Shaping an antibody Fv against a TlpA family disulfide reductase

The target is a TlpA family protein disulfide reductase from a Verrucomicrobiota bacterium, possibly one domain of the full protein.

Target sequence: MQLLFMKTTLRWLLPISAAALTGLVIASTTKNSERPDRGSPPTQAPPWEMRDVEGKLLKSPDLKGKVVILDFWATWCGPCRLEIPDLVKLHKQYRSQGLVVIGASLDDGSAVVKSFMKQFNIGYPVAMADEKIQRAFGGIEAIPTTYIIDREGGIVHKHVGYTDRAQFEREIRPLLKP

Starting Fv, with heavy (HC) and light (LC) chains: VH: EVQLQESGPSLVKPSQTLSLTCSVTGDLVSRNLWSWIRKFPGNKLEYMGYITPQLKTKYHPSLKSRISITRDTSKNQYYLQLNSVTTEDTATYYCASYAEYVWGAGTTVTVSS VL: DIVLTQSPATLSVTPGDSVSLSCRASQSVKLNFHWYQQKSHESPRLLIKYAKHLESGIPSRFSGSGSGTDFTLSINSVETEDFGMYFCQQLSKFPYTFGGGTKLEIK

Predicted complex (target, then binder):
Amino acid sequence: MQLLFMKTTLRWLLPISAAALTGLVIASTTKNSERPDRGSPPTQAPPWEMRDVEGKLLKSPDLKGKVVILDFWATWCGPCRLEIPDLVKLHKQYRSQGLVVIGASLDDGSAVVKSFMKQFNIGYPVAMADEKIQRAFGGIEAIPTTYIIDREGGIVHKHVGYTDRAQFEREIRPLLKP
Amino acid sequence: EVQLQESGPSLVKPSQTLSLTCSVTGDLVSRNLWSWIRKFPGNKLEYMGYITPQLKTKYHPSLKSRISITRDTSKNQYYLQLNSVTTEDTATYYCASYAEYVWGAGTTVTVSS
Amino acid sequence: DIVLTQSPATLSVTPGDSVSLSCRASQSVKLNFHWYQQKSHESPRLLIKYAKHLESGIPSRFSGSGSGTDFTLSINSVETEDFGMYFCQQLSKFPYTFGGGTKLEIK
């Protein structure tokens, strides 16, 4: 399963599918096209707030200093369901090193999400993603959409569609070093 | 366990509207992304479109002026409506669950005069 | 639309042979890729999801590999019930598309 309502959120340059990263983007708008982008600081995640499934407020400023996997998902999303056991394991394995996994659910109500969390033994925080947070991240057109956010709040990776555990692990381990 | 069963006419005349029903058991129709897929003579498969729990629809571009996917939570069913059919719409039509990767048995629809 | 090209169109084998079926995408689909089997008068049956995950109830002689644009379905020691049509599907970009199929038939 994957909803392909792709707005390329981190490329707030207009949603041009394959061409977005070639002529126009290279020329001027996202960075200095004449030099490697390896030294540029990551784009900062927008500030956000969400209520978890129990009504508790989660705020992005409280996550400074943590490596965050922010996963936009839904209970009816097949590839999301396939990722979830891996996310549960990553959260458990790396929590003491400063990893936080946060599920941002696109479901309409918290009851179905709570039931699903119990069924799938989801131990990481899950909150209800309203339209405000979705717009803040440039619109969520397909799920899963997963952001890897460093300890300074920078978005260092974005994934649309299924991503396996090995890929997540390769991306978070360098960020977890003090 | 999710099970899907298609029902509807086996023969439709050109220019008419094809209407198919998918009856869902083992899940609530309001809680899944539901699809229609068809297989043409010659084994070509086409993903026609889907409907989400939020009632958002997405349709294949070649069909978007003629297709409608809807649902009825009281009957636990979802529907395909395809307007202005031609003989090129002759196919086996499947309903499918996206989350469980389950397909119905399929129903063959012939469009002919 | 992302075009999926399956090869070969037909594969004739003797039971016990090991075979590989290829599917190539016109652009990267990453891991958003499925393999289906369809026998005569049956609906498609999912074999492999997300390139490499064997679906529950499918024999372990089936396996999938690849990512991006090149994908392979492998069948180790083909059994008589394995003959039929095999389709690949991408779910990376709507409209989701299918390959044209590979017919696995007895030699």

The target site comprises a loop bearing Trp76, a helix carrying Gly78, Pro79, Arg81 and Leu82, and a stretch from Val160 to Asp164, with Asp108 and the N-terminus nearby. Antibody residues are labelled HC or LC and numbered sequentially along each chain. All structures and binding outcomes here are computed, not measured. Each variant is compared with the parent sequence, the best design up to that point.

The first substitution is HC Y98H in CDR-H3, where tyrosine grazes target Gly78 and Pro79. The variant is predicted to perform like the parent sequence and is not adopted. The pose shifts and histidine packs on target Cys77, apparently trading one minor contact for another.

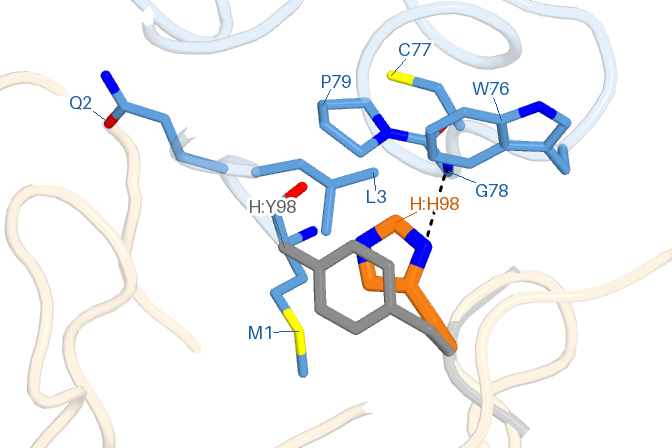
HC Y98H near target Cys77, Gly78 and Pro79, with the old side chain gray, the new one orange and target residues blue. Throughout, dashed lines are the polar contacts of just the one model drawn; the text counts only contacts that most of the models share.

LC L91G removes a CDR-L3 leucine that has no consistent target contact. Versus the parent sequence, this variant is predicted to be the weaker binder. Glycine makes no steady contact either, so contacts do not explain the result. Leucine may support the surrounding loops, since the pose shifts without it.

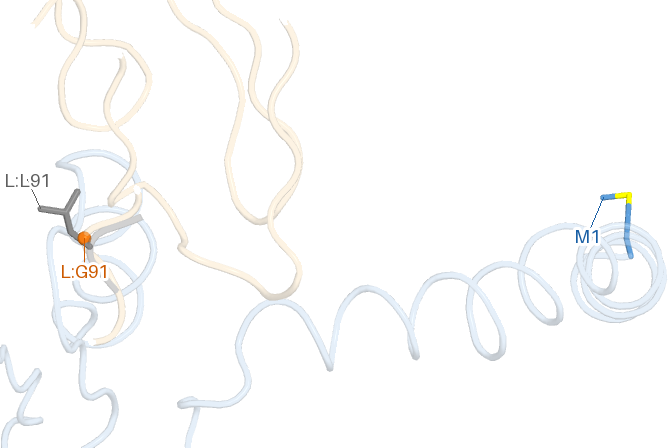
LC L91G with target Met1.

HC N32K replaces a CDR-H1 asparagine that brushes target Trp76. Predicted binding is essentially unaffected, and the parent sequence stays. In the shifted pose, lysine lies near target Arg81, a pairing of like charges that offers no evident benefit.

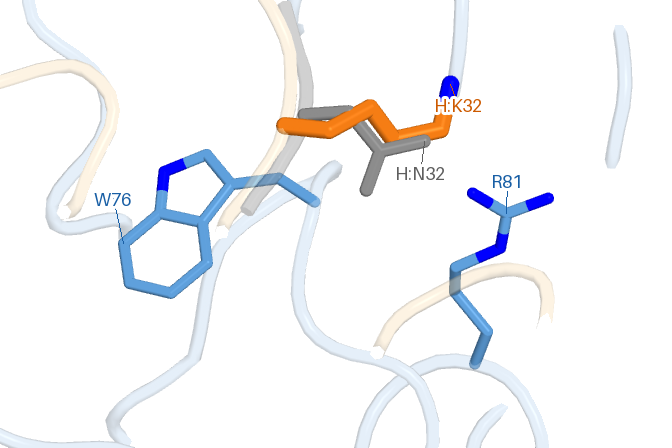
HC N32K with target Trp76 and Arg81.

LC L31A shortens a CDR-L1 leucine that packs against target Tyr162 and Asp164. The modelled variant underperforms the parent sequence. Alanine keeps neither contact, probably because its methyl group cannot reach. As the pose shifts, HC Ala99 meets target Trp76 while HC Gln54 loses its packing on target Asp108.

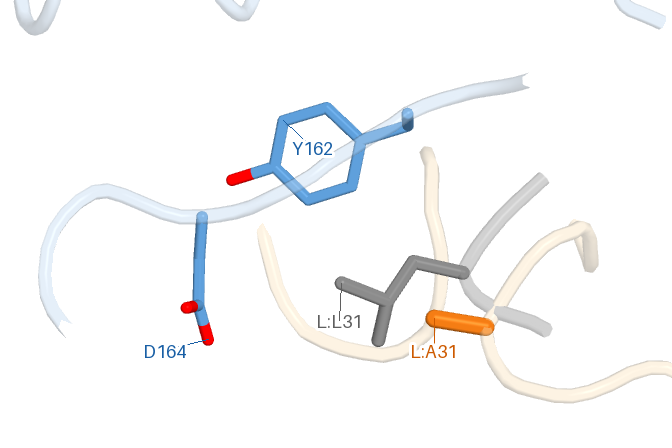
LC L31A with target Tyr162 and Asp164.

HC Y98E puts an acid in place of the tyrosine that skims target Gly78 and Pro79. This variant is predicted to be the stronger binder and becomes the parent sequence. Glutamate itself only grazes Gly78, but the pose adjusts and HC Thr52 now packs on target Trp76. The benefit may come from that repositioning, which histidine does not produce, because glutamate's own contacts explain little.

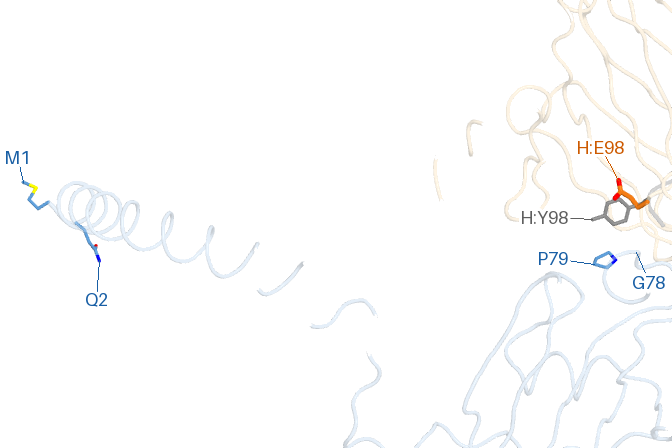
HC Y98E with target Met1, Gln2, Gly78 and Pro79.

HC P53L changes a CDR-H2 proline that rests on target Trp76. Predicted binding suffers greatly. Leucine still packs on Trp76, but the pose shifts and HC Thr52 leaves that ring. HC Gln54 gives up its packing and hydrogen bond with target Asp108 and bonds to target Gln134 instead. Proline restricts the backbone and probably holds both neighbours in place.

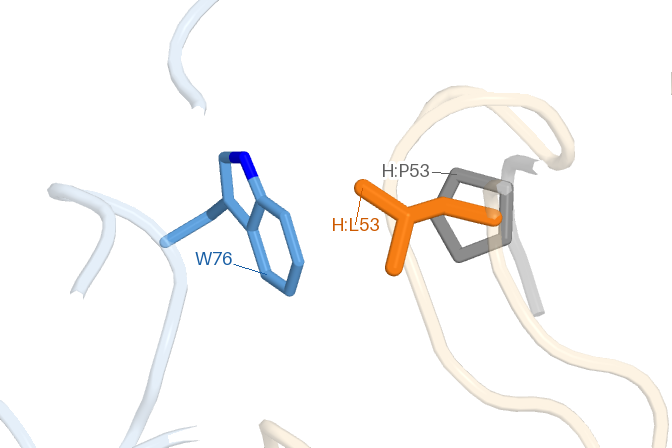
HC P53L with target Trp76, the old binder laid onto the new pose.

LC L31G removes the side chain that lies against target Tyr162 and Asp164. The variant is predicted to fall far short of the parent sequence. The pose shifts, and glycine holds no lasting contact. Added backbone freedom may compound the loss of packing already seen with alanine.

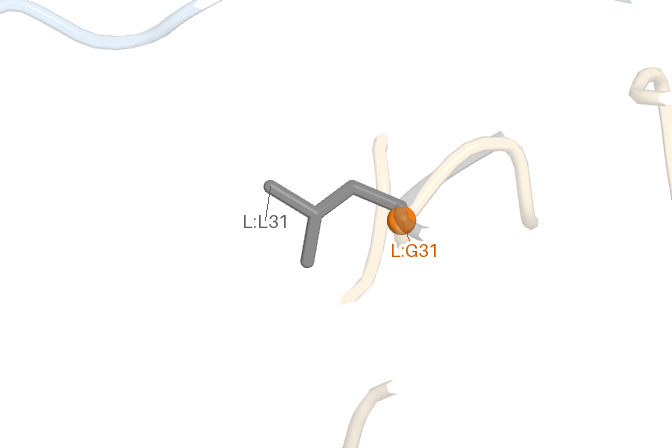
LC L31G, with the old binder laid onto the new pose.

LC N32I replaces a CDR-L1 asparagine that hydrogen bonds to the backbone of target Tyr162. Versus the parent sequence, it is expected to be a much weaker binder. The modelling yields no reliable arrangement of the complex, so new contacts cannot be assigned. An isoleucine side chain cannot form hydrogen bonds, which plausibly costs the Fv an anchor.

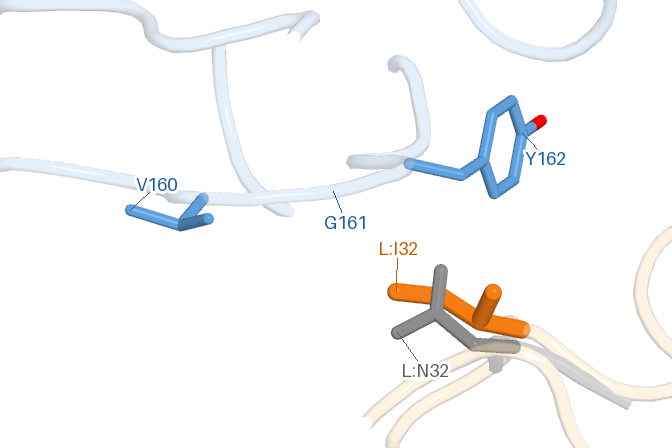
LC N32I with target Val160, Gly161 and Tyr162, the variant laid onto the earlier design's pose.

HC L33N introduces an amide where a CDR-H1 leucine packs on target Trp76. Computed binding suffers. Asparagine also reaches Trp76, but the Fv adopts a different pose. A polar group is probably a poorer partner than a hydrocarbon for the broad indole ring.

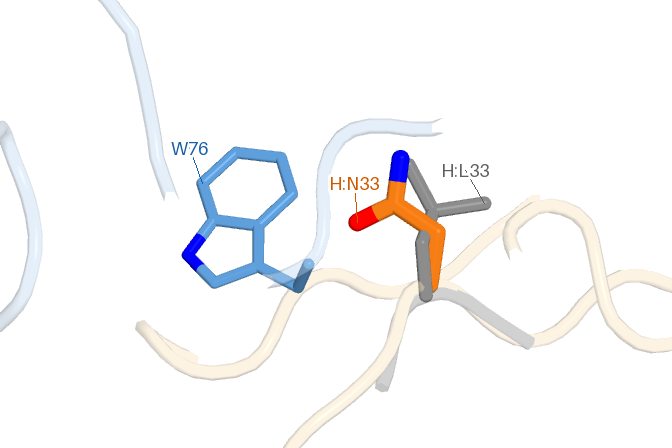
HC L33N with target Trp76, the old binder laid onto the new pose.

HC A99T enlarges a CDR-H3 alanine that also lies on target Trp76. The variant is predicted to outperform the parent sequence and takes its place, carrying HC Y98E forward. With a shift in pose, threonine keeps the packing, hydrogen bonds to the Trp76 backbone and reaches target Arg81. Its combination of methyl and hydroxyl groups seems to suit a spot offering both nonpolar surface and a polar backbone partner.

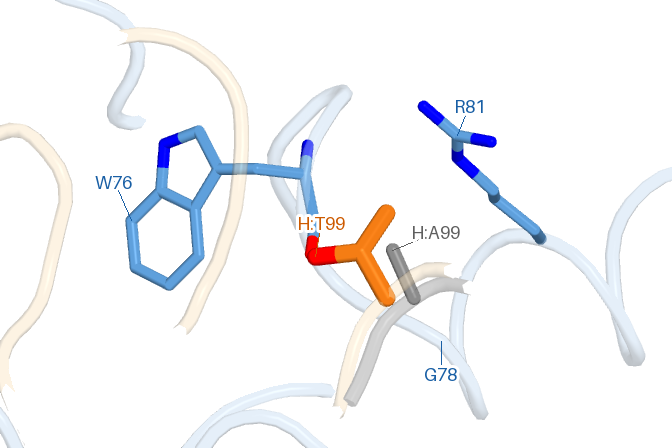
HC A99T with target Trp76, Gly78 and Arg81, the old binder laid onto the new pose.

HC P53I exchanges the proline on target Trp76 for a beta-branched residue. This variant is predicted to be by far the weaker binder. Isoleucine touches Trp76, but in a different pose. Together with the leucine result, this suggests that hydrophobic contact cannot replace proline's shape and rigidity.

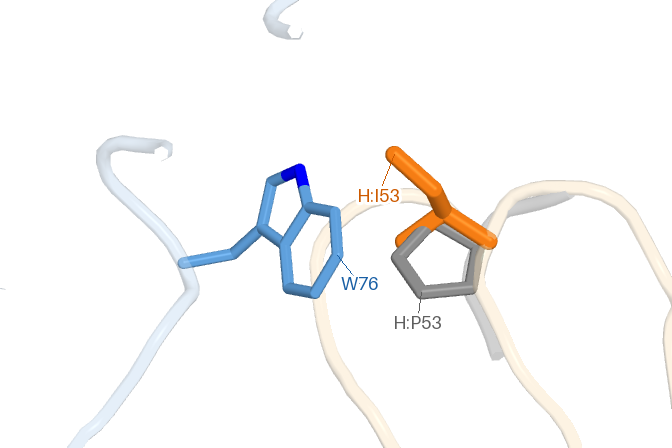
HC P53I with target Trp76, the old binder laid onto the new pose.

LC N32R places a long, charged side chain where asparagine bonds to the backbone of target Tyr162. Predicted binding declines. Yet arginine hydrogen bonds to the backbones of target Val160 and Tyr162 and packs on Gly161. The pose shifts, perhaps to accommodate its length. Since isoleucine also does poorly, the position appears to need both polarity and compactness.

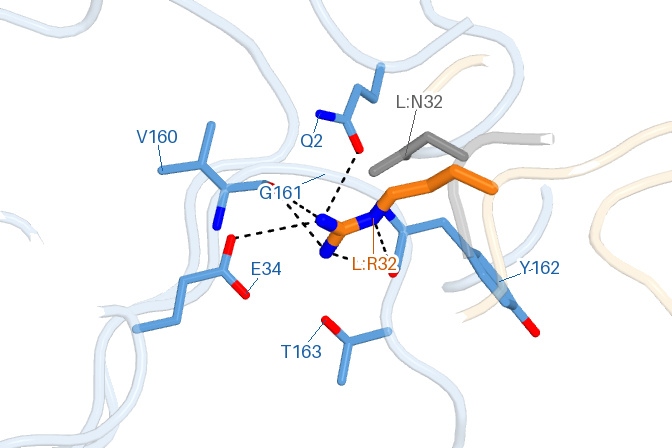
LC N32R with target Val160, Gly161 and Tyr162.

LC Y50R replaces a CDR-L2 tyrosine that packs on target Pro79, Leu82 and Tyr162. The modelled variant greatly underperforms the parent sequence. Arginine touches the same residues in a shifted pose, so the difference probably lies in chemistry. A flat aromatic ring suits this largely nonpolar patch better than a flexible chain whose charge is costly to bury.

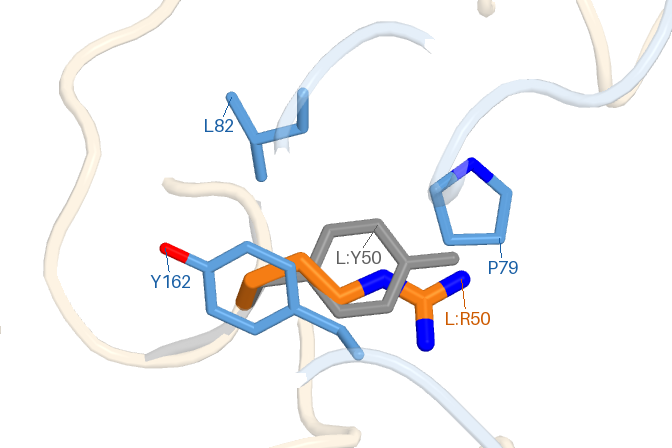
LC Y50R with target Pro79, Leu82 and Tyr162, the old binder laid onto the new pose.

HC L33V trims a leucine that now contacts target Met1 and Leu3 as well as Trp76. The variant is predicted to be an equally good binder, and the parent sequence stays. Valine keeps only Trp76, while HC Gln54 leaves that ring and hydrogen bonds to the backbone of target Leu106. Taken with the asparagine result, this suggests that nonpolar character matters more here than reach.

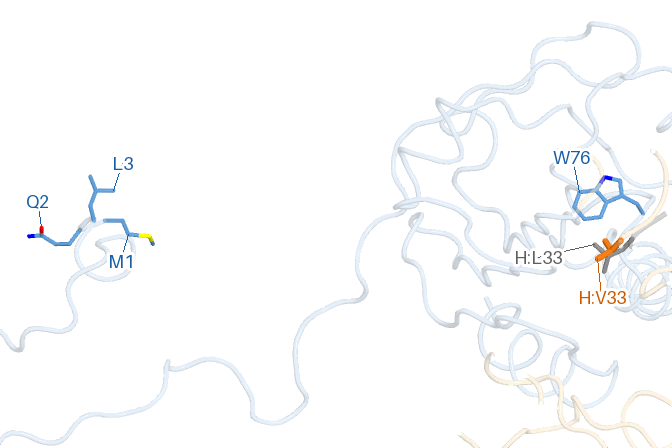
HC L33V with target Met1, Leu3 and Trp76.

LC L31I substitutes an isomer for the leucine on target Tyr162 and Asp164. Predicted binding suffers severely. Isoleucine retains only Tyr162, the pose shifts, and LC Asn32 loses its hydrogen bond to the Tyr162 backbone. Branching close to the main chain may disturb the loop, which would explain why isoleucine fares worse than the smaller alanine.

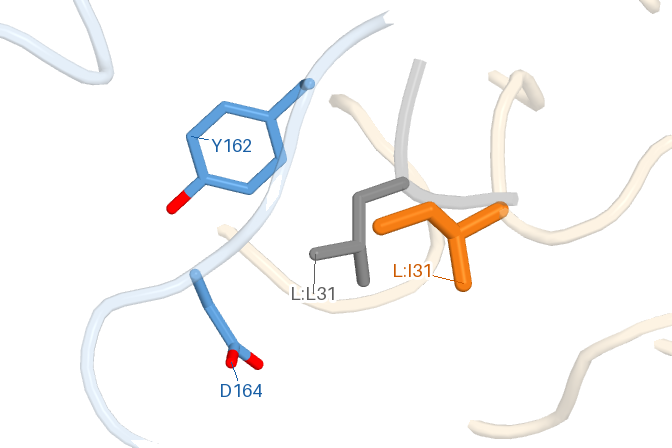
LC L31I with target Tyr162 and Asp164.

LC S92F adds a ring in CDR-L3, where serine grazes target Gln2. The variant is predicted to match the parent sequence and is not adopted. After a shift in pose, phenylalanine only brushes target Val160, apparently finding no pocket to fill.

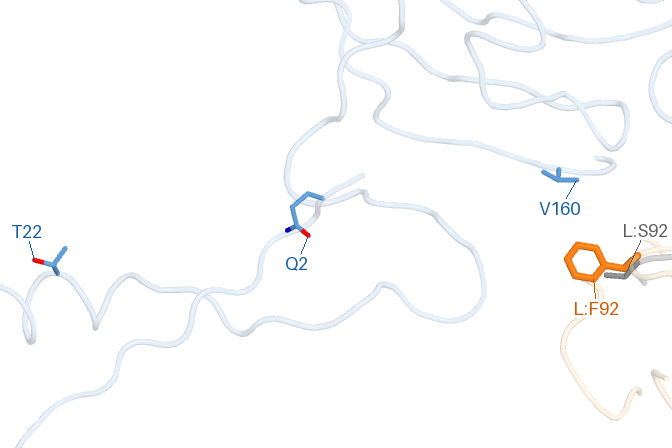
LC S92F with target Gln2, Thr22 and Val160.

The best design overall carries HC Y98E/A99T. It is predicted to bind better than the starting Fv, and its interface is modelled with confidence.

Final sequence: VH: EVQLQESGPSLVKPSQTLSLTCSVTGDLVSRNLWSWIRKFPGNKLEYMGYITPQLKTKYHPSLKSRISITRDTSKNQYYLQLNSVTTEDTATYYCASETEYVWGAGTTVTVSS VL: DIVLTQSPATLSVTPGDSVSLSCRASQSVKLNFHWYQQKSHESPRLLIKYAKHLESGIPSRFSGSGSGTDFTLSINSVETEDFGMYFCQQLSKFPYTFGGGTKLEIK

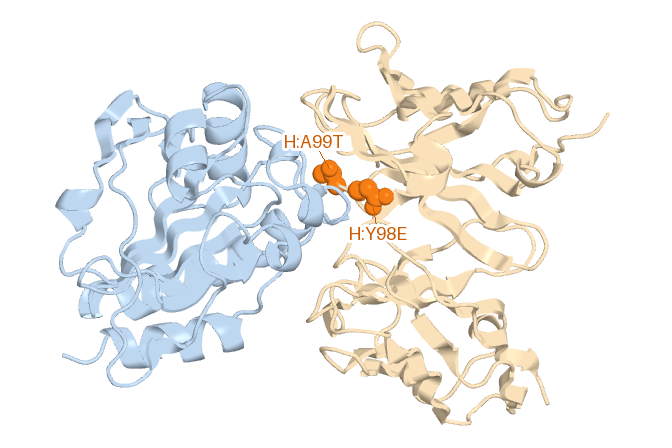
The final complex, with the target pale blue, the binder pale orange and the side chains at HC 98 and 99 as orange spheres.

Around target Trp76, the predictions favor a nonpolar leucine or valine at HC 33, proline at HC 53, and threonine at HC 99 to combine packing with a backbone hydrogen bond. They also favor glutamate at HC 98, which packs on target Met1 in the final model, although the reason for its benefit remains uncertain.

Around target Tyr162, they favor leucine specifically at LC 31, a compact polar asparagine at LC 32, and an aromatic tyrosine at LC 50 that also covers Pro79 and Leu82. Leucine is preferred to glycine at LC 91. The final model also has salt bridges from HC Glu100 to target Arg81 and from LC Lys52 to target Asp164, and a hydrogen bond from LC His53 to target Tyr162, none of them tested by substitution.

The predictions argue against replacing HC Pro53 with a larger aliphatic residue, shrinking or beta-branching LC Leu31, putting isoleucine or arginine at LC 32, and introducing asparagine at HC 33 or arginine at LC 50. On this target, they favor side chains of fitting shape and chemistry over those that merely add contacts.